Q: What surface does the binder cover on this target, a bacterial KH domain-containing protein?

A: The binder, a nanobody, lies across a strand and its neighboring loops and reaches a helix near the C-terminus, covering a hydrophobic patch rimmed with charges. All structures and outcomes here are a structural model's predictions, plausible but not checked by experiment.

Q: Here is the target: MESETNLDLTGDIRSLIEPLVSKPEAVLIRRMDKPEHLGRKEQNYLILCEKDDLGKLIGRHGVISDSLRTILNVSVKNMRKKVHLRFESFEEFNGSK

And here is the starting nanobody, numbered sequentially rather than by an antibody scheme: EVQLQASGGGLVQPGGSLRLSCAASGIVSDINRMSWYRQAPGKQREVVATIQNKEDPIYQDSVEGRFTISRDMAKNTVYLQMNSLKPEDTAVYFCNAADGKDPPQHYWGQGTQVTVSS

Here is the predicted structure of the unmutated complex.
């Protein structure tokens, strides 16, 4: 019985993102937190997608990405967690994890 | 034009290992990203591993620590070493190559079946 497990929002993030993109099969979502830090308040996710889809996920003036952050953070408020989303295209993501 | 030839699938017991290979031929100098995708029965195809110009691989969380993507630059071949296989890894695996155009041109290999069953 697991009453305290590390939060994993990858599936929830994917469900929110897939309807917004043209190539959902190319969306890669990775938890960026080090394994020893998974229990901390701050939860960091990287979302990689095709370049043409990045604009759809960010939206004009960041309105889409801000809405995604809001939805996810409402969902984890009662667990006292804070979710951070970093959006990148494969073409722009070079050399760092 | 790039052609991709994938191989190495098969039937394996849980906990077993397989190594997939994907050889690229044709005009390969413009390829800057190679990836493995998989499609399980009744599910959408999804990227599981990718390797880019700096050769730092990126993995879907569900396979990180178990799968390793690598390239042999001399053979223009990408590999996927799959260890600690689970029944949920059962899928048709496809290799993909992308060039540096805007938008990128994608090339797909034929799928290779991986079945993990006790």
């Amino acid at each position: 019985m697991e009453s305290e497990t590390n939060l994993d929002l990858t599936g929830d993030i994917r469900s929110l993102i897939e309807p917004l993109v043209s190539k959902p099969e190319a969306v890669l979502i990775r938890r960026m937190d080090k394994p020893e830090h998974l229990g901390r308040k701050e939860q960091n996710y990287l979302i990689l997608c095709e370049k043409d889809d990045l604009g759809k996920l960010i939206g004009r003036h960041g309105v889409i990405s801000d809405s995604l952050r809001t939805i996810l953070n409402v969902s984890v408020k009662n667990m006292r967690k804070k979710v951070h989303l970093r959006f990148e295209s494969f073409e722009e993501f070079n050399g760092s994890k | 034009e790039v052609q991709l030839q994938a191989s190495g699938g098969g039937l394996v017991q849980p906990g077993g290992s397989l190594r997939l290979s994907c050889a690229a031929s044709g005009i390969v100098s413009d390829i800057n990203r190679m990836s493995w995708y998989r499609q399980a029965p009744g599910k959408q195809r999804e990227v599981v591993a990718t390797i880019q110009n700096k050769e730092d691989p990126i993995y879907q969380d569900s396979v990180e620590g178990r799968f390793t993507i690598s390239r042999d630059m001399a053979k223009n071949t990408v590999y996927l070493q799959m260890n600690s296989l689970k029944p949920e890894d059962t899928a048709v695996y496809f290799c993909n190559a992308a060039d540096g155009k805007d938008p990128p041109q994608h090339y797909w290999g034929q799928g290779t079946q991986v079945t993990v069953s006790s």

What does the swap Q52N do in CDR2?

A: Predicted binding is improved. The binder's Gln52 hydrogen bonds to the backbone of target Phe93, while Asn52, with the same amide on a shorter arm, only grazes that residue. The contacts do not explain the gain. This mutant becomes the incumbent, the best design so far and the base for further swaps.

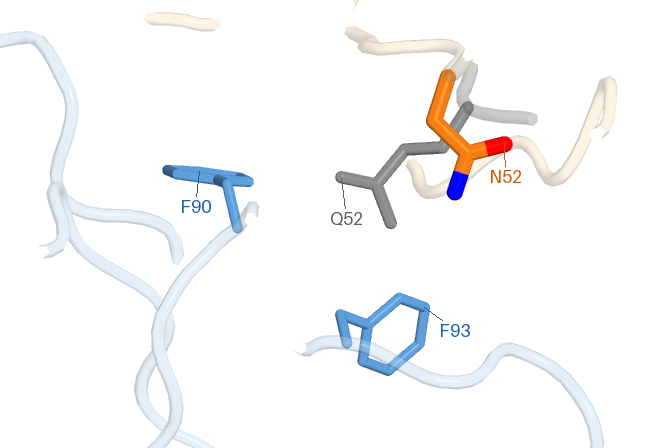
Q52N beside target Phe90 and Phe93, with the old side chain gray, the new one orange and target residues blue. Each close-up shows one of several predicted models, with close polar atoms joined by dashes; a bond that most other predictions lack is treated as absent in the text.

Q: What about N32S in CDR1 with Y59R in CDR2?

A: The pair improves predicted binding and is carried forward. Binder position 32 has no lasting contact either way. Tyr59 only skims target Leu28 and Arg30, and Arg59 brings a positive charge near Arg30, normally a liability. The binder's Glu64 now rests against Arg30, but neither swap can be credited separately.

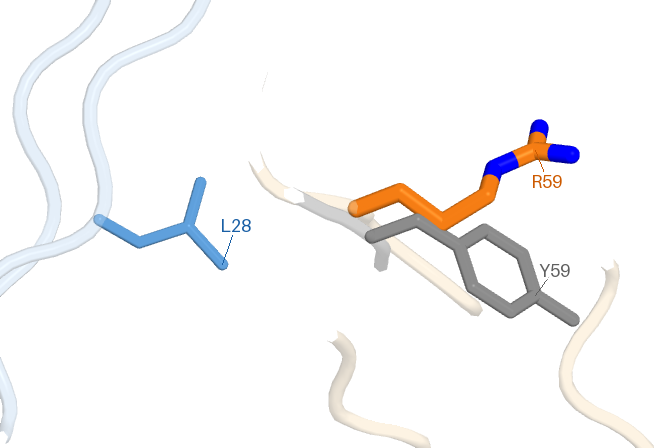
Y59R near target Leu28.

Q: And T50P and R59N in CDR2, with H106Y in CDR3?

A: Predicted binding is improved, making this the incumbent. The binder's Thr50 touches target Phe90, and the nonpolar ring of Pro50 reaches Leu28 as well. Neutral Asn59 removes the like charge beside target Arg30. Tyr106 preserves the histidine's hydrogen bond to target Glu50 and also lies against Lys23 and Glu50. Any of these could contribute.

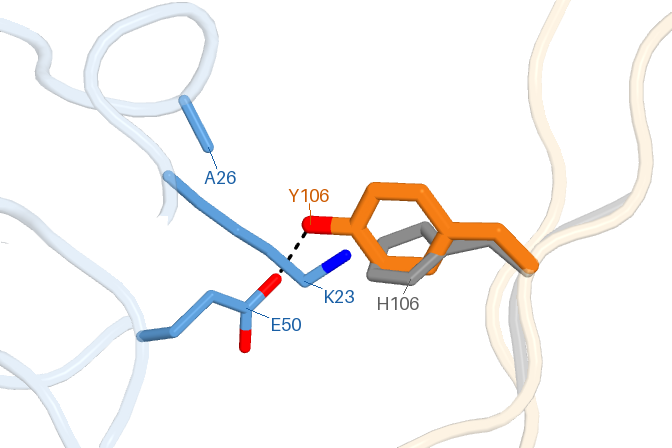
H106Y with target Lys23, Ala26 and Glu50.

Q: How do D56E and I58V in CDR2 fare with D102Y in CDR3?

A: Predicted binding is sharply reduced, so the incumbent stays. In it, binder Asp56 skims target Phe93 to Gly95, Ile58 nestles among Leu28, Arg30, Leu48 and Phe93, and Asp102 forms a salt bridge with Lys51. The mutant has no reliable placement, so its contacts cannot be read.

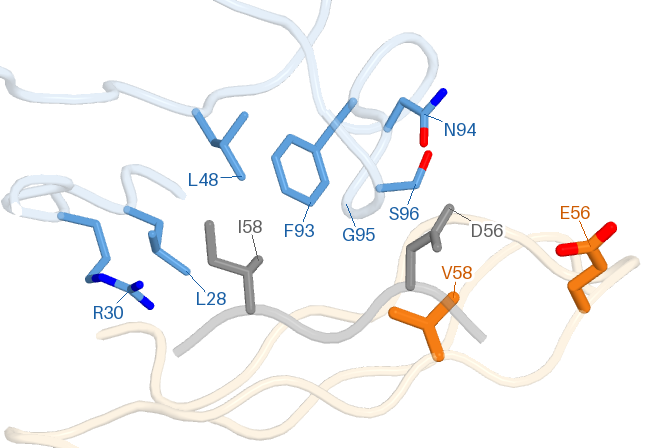
I58V and D56E overlaid on the incumbent's pose, with target Leu28, Arg30, Leu48 and Phe93 to Ser96.

Q: What does Y106V do in CDR3?

A: It greatly reduces predicted binding and is dropped. Valine hardly reaches target Glu50, giving up the tyrosine's hydrogen bond and its packing against Lys23. Farther away, binder Asp61 loses its hydrogen bonds to the target's strand backbone. A long aromatic side chain with a polar tip seems to help seat the whole nanobody.

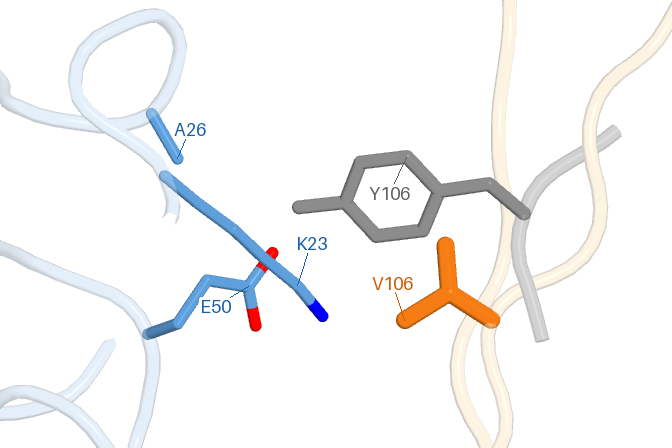
Y106V with target Lys23, Ala26 and Glu50.

Q: And D102Y by itself?

A: Predicted binding is heavily reduced, and the swap is not kept. The binder's Asp102 pairs with target Lys51, although it also sits near the like-charged Asp52. With tyrosine, no dependable pose emerges. The salt bridge may matter in this incumbent, but there are no new contacts to confirm that.

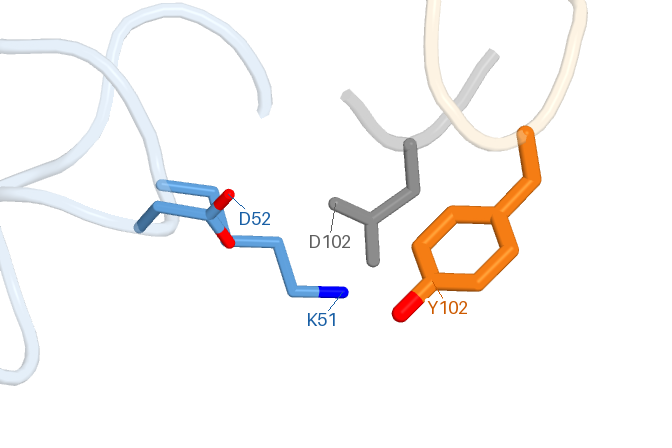
D102Y overlaid on the incumbent's pose, with target Lys51 and Asp52.

Q: What happens with D56W in CDR2?

A: Predicted binding is much reduced, leaving the incumbent in place. The binder's Asp56 brushes target Phe93, Asn94 and Gly95, whereas tryptophan leans on Gly95. That contact does not explain the loss, though a large hydrophobic ring may be poorly buried at this edge.

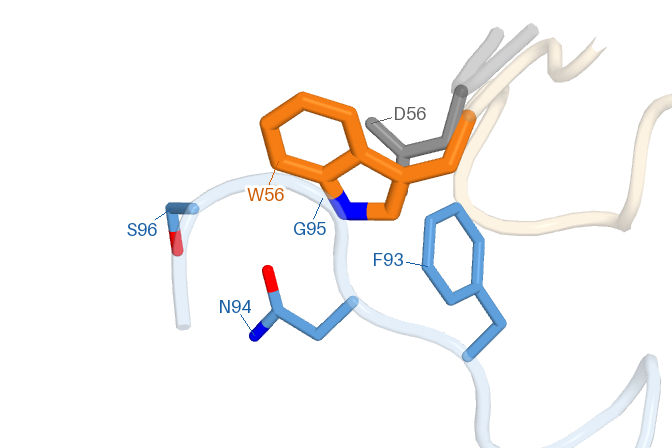
D56W beside target Phe93, Asn94, Gly95 and Ser96.

Q: Suppose I58V and N59Y in CDR2 accompany D102Y?

A: Predicted binding is reduced, and the mutant is set aside. The smaller Val58 keeps target Leu28, Leu48 and Phe93 but loses Arg30, while Tyr59 makes only glancing contact, as asparagine does. Tyr102 trades the salt bridge for packing on target Lys51 and Asp52, with a hydrogen bond to Asp52. The binder's Gln60 also loses hydrogen bonds to target Arg14 and Val27.

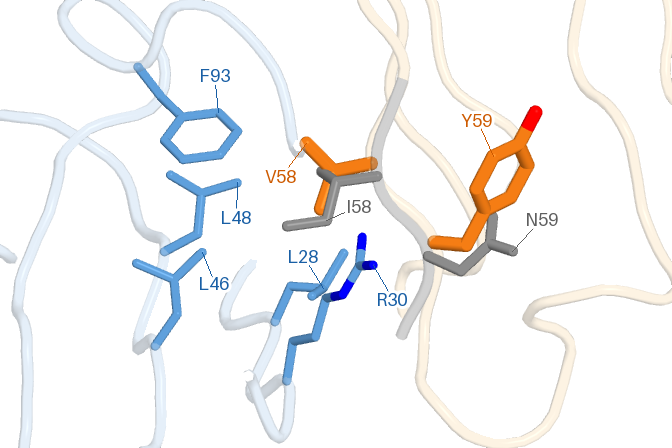
I58V and N59Y with target Leu28, Arg30, Leu48 and Phe93.

Q: And P57T in CDR2, with G100T and D102Y in CDR3?

A: This time predicted binding is improved, and all three swaps enter the incumbent. Binder position 57 still only grazes target Phe93, and position 100 makes no steady contact. Tyr102 lies against target Lys51 and hydrogen bonds to Asp52, replacing a like-charge pairing. Binder Ser32 and Arg33 gain contact with target Asn94, though Gln60 loses hydrogen bonds.

Since D102Y alone does badly, its companions evidently matter. Replacing proline and glycine changes backbone flexibility, which may reshape the loops to suit the tyrosine.

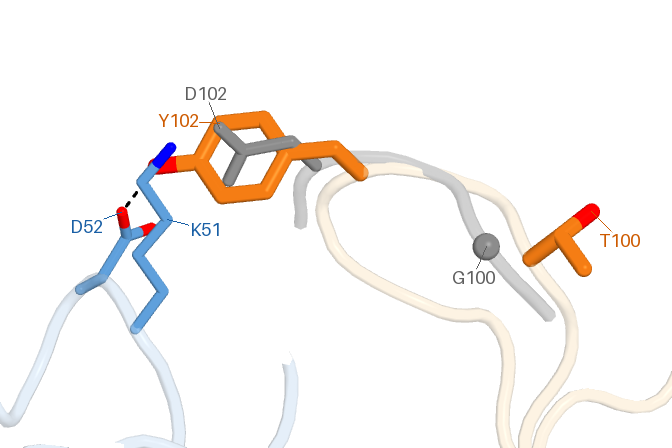
D102Y and G100T near target Lys51 and Asp52.

Q: What comes of R33Y in CDR1, I51W in CDR2 and Y102M in CDR3?

A: A large reduction in predicted binding, so none is kept. The swaps remove binder Arg33, which pairs with target Glu50 and lies along Phe90, Phe93 and Asn94, and the Tyr102 hydroxyl that bonds to Asp52. They also enlarge Ile51, which scarcely meets the target. The mutant finds no settled pose, and the blame cannot be divided.

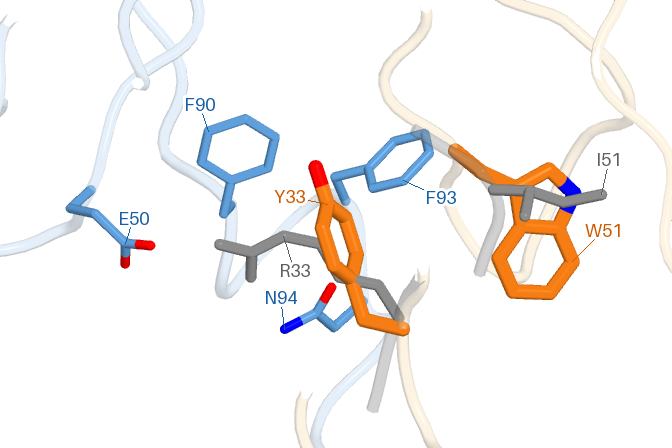
R33Y and I51W overlaid on the incumbent's pose, with target Glu50, Phe90, Phe93 and Asn94.

Q: How about N59G with Y102K?

A: Predicted binding is reduced, and the incumbent holds. The binder's Asn59 now hydrogen bonds to target Arg30 through its backbone, and glycine preserves that. Lys102 loses the tyrosine's hold on target Lys51 and Asp52, perhaps repelled by Lys51. Binder Ser32 and Arg33 also let go of target Asn94.

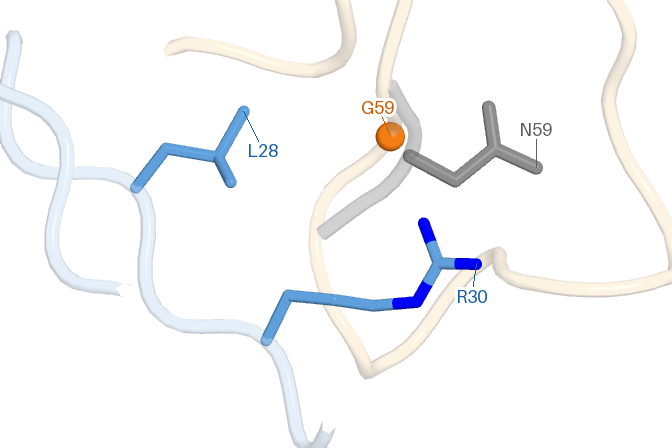
N59G beside target Leu28 and Arg30.

Q: What of R33K, I58E and Y102R together?

A: Predicted binding is steeply reduced, and the mutant is discarded. It has no trustworthy pose, so reasons are inferences. Binder Lys33 keeps the charge that pairs with target Glu50 but lacks arginine's flat tip. Glu58 puts a charge where isoleucine meets target Leu28 and Phe93, and Arg102 could repel target Lys51.

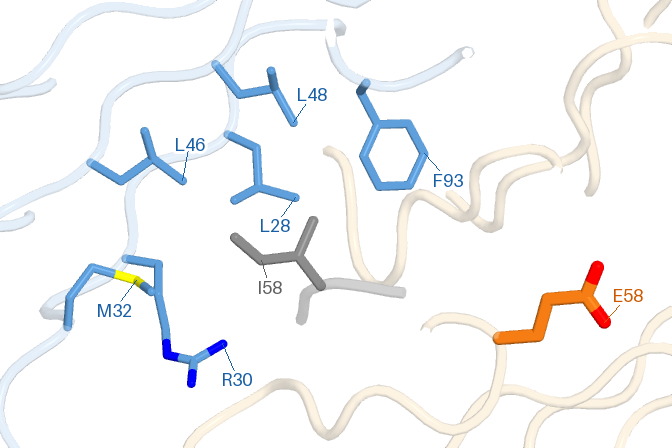
I58E overlaid on the incumbent's pose, with target Leu28, Arg30, Leu48 and Phe93.

Q: And P50Q in CDR2 with P104A in CDR3?

A: They leave predicted binding greatly reduced and are not adopted. The binder's Pro50 fits against target Leu28, Phe90 and Phe93, but polar glutamine retains only Phe90. Ala104 gives up the proline's contact with target Glu50 and just brushes Lys23. Binder Asn52, which bonds to the Phe93 backbone in the incumbent, loses that link. Both prolines may supply shape as well as contact.

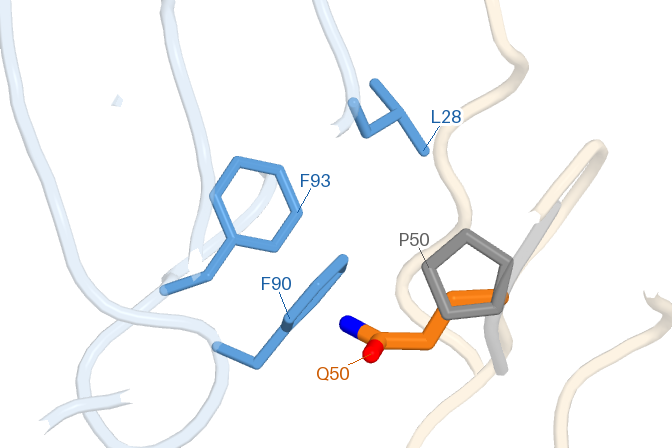
P50Q with target Leu28, Phe90 and Phe93.

Q: What does I51L do alone?

A: Predicted binding is drastically reduced, so isoleucine stays. The binder's Ile51 hardly meets target Phe93, yet with leucine the complex has no reliable arrangement. Contacts cannot account for this; the residue may support CDR2 from within.

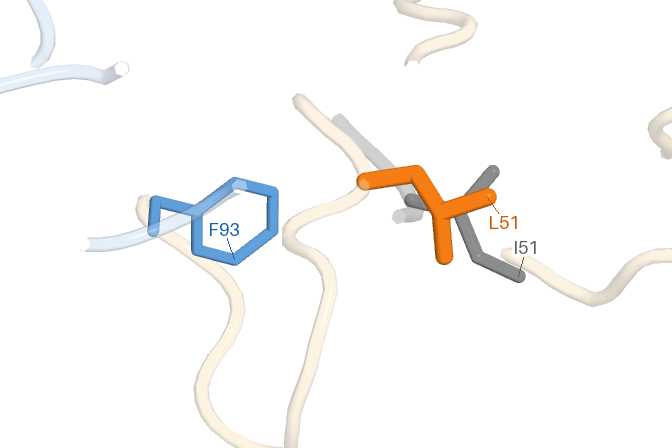
I51L overlaid on the incumbent's pose, near target Phe93.

Q: What about R33N, N59Q and Y102W?

A: The trio strongly reduces predicted binding and is rejected. Short, neutral Asn33 loses the salt bridge to target Glu50 and only skims the helix. Gln59 no longer makes the backbone bond to target Arg30. Trp102 still rests on target Lys51 but, lacking tyrosine's hydroxyl, forms no hydrogen bond to Asp52.

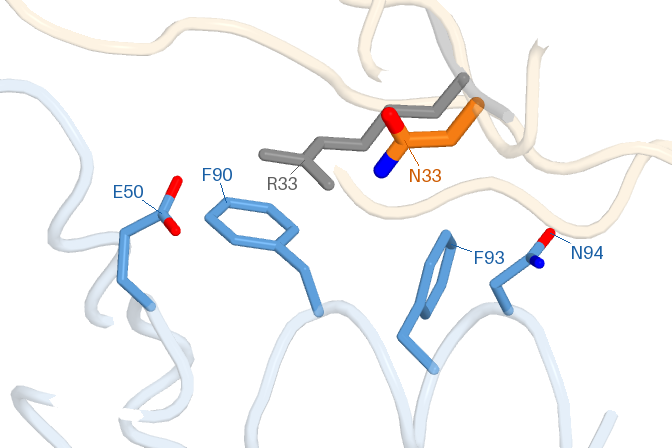
R33N with target Glu50, Phe90, Phe93 and Asn94.

Q: How do P50M, I51L and N52Y, all in CDR2, fare?

A: Predicted binding is reduced, so the incumbent remains. Met50 is hydrophobic, yet touches only Phe90 of the proline's target partners. Tyr52 lies against target Phe93 but forfeits the hydrogen bond to its backbone and the contact with Asn94. Leu51 has no steady contact. This mutant does dock, so the effect of I51L seems to depend on its neighbors.

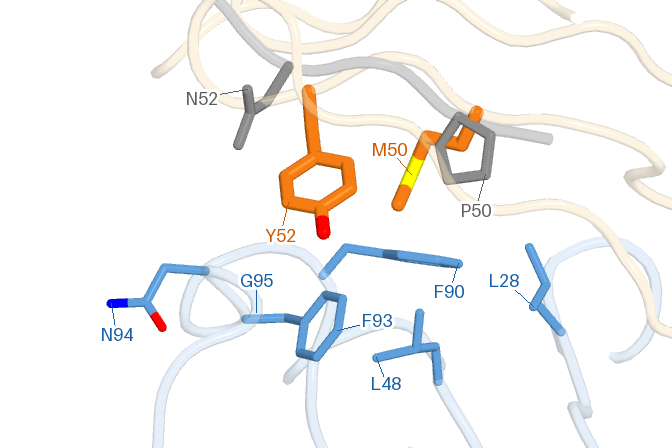
N52Y and P50M with target Leu28, Phe90, Phe93 and Asn94.

Q: And P50F, I58P and Y106D?

A: Predicted binding is severely reduced, and none is retained. Phe50 and Pro58 both reach target Leu48 but abandon Leu28, suggesting a shifted fit on the hydrophobic patch. Asp106 gains a salt bridge with target Lys23, but sets a negative charge beside Glu50, where tyrosine offers a hydrogen bond.

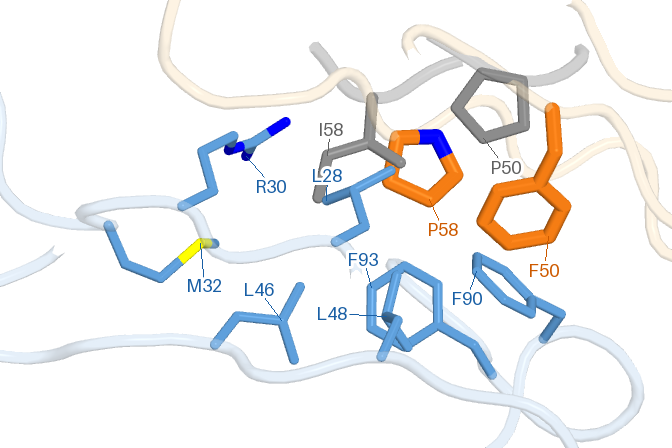
I58P and P50F with target Leu28, Leu48, Phe90 and Phe93.

Q: What do R33Y, D56L and Y106N do?

A: Predicted binding is far reduced, and the incumbent stands. Tyr33 lies against target Phe90 and Glu91 but cannot form arginine's salt bridge with Glu50. Leu56 adds contact with target Phe93 and Asn94. Asn106 still hydrogen bonds to target Glu50 but loses the ring's packing, hinting that the bond alone is not enough.

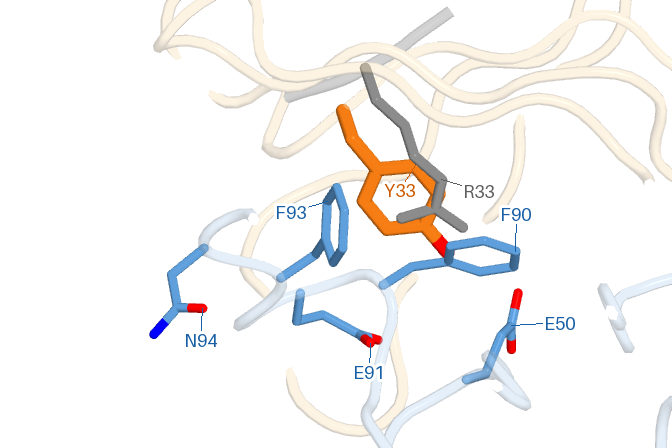
R33Y with target Glu50, Phe90, Glu91, Phe93 and Asn94.

Q: Which design comes out best overall?

A: The incumbent formed by adding P57T, G100T and D102Y. It also carries N32S, T50P, Q52N, Y59N and H106Y, and its predicted binding is greatly improved over the start, with a confidently modelled interface.

Its sequence is: EVQLQASGGGLVQPGGSLRLSCAASGIVSDISRMSWYRQAPGKQREVVAPINNKEDTINQDSVEGRFTISRDMAKNTVYLQMNSLKPEDTAVYFCNAADTKYPPQYYWGQGTQVTVSS

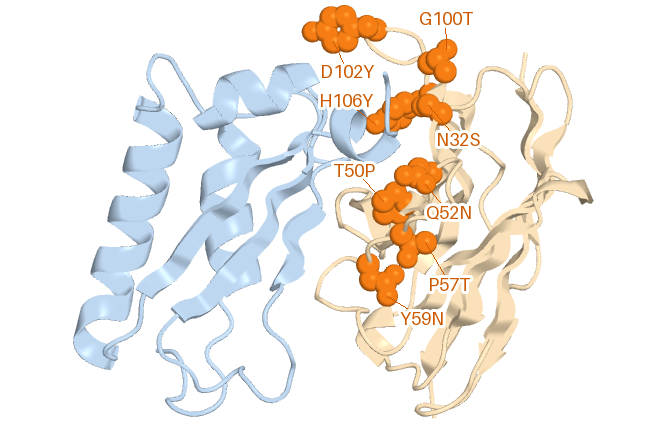
The final complex, with the target pale blue, the binder pale orange and side chains that differ from the start as orange spheres.

Q: So what does this target want from a binder?

A: The predictions favor compact nonpolar side chains, the binder's Pro50 and Ile58, on the patch formed by target Leu28, Phe90 and Phe93. Around target Glu50 they favor Arg33 for a salt bridge and Tyr106 for a ring plus a hydrogen bond. Small polar Ser32 and Asn52 suit the helix at target Phe93 and Asn94. Tyr102 suits target Lys51 and Asp52, but is favored only alongside Thr57 and Thr100.

The framework supplies constant support: binder Arg45 and Val47 hold target Glu25, while Asp61 and Glu64 engage the strand around Arg30.

Single swaps argue against valine at binder position 106, tryptophan at 56 and leucine at 51. Less certainly, because the swaps come in groups, the predictions disfavor replacing Arg33, larger residues at 50, a charge at 58 and a positive charge at 102.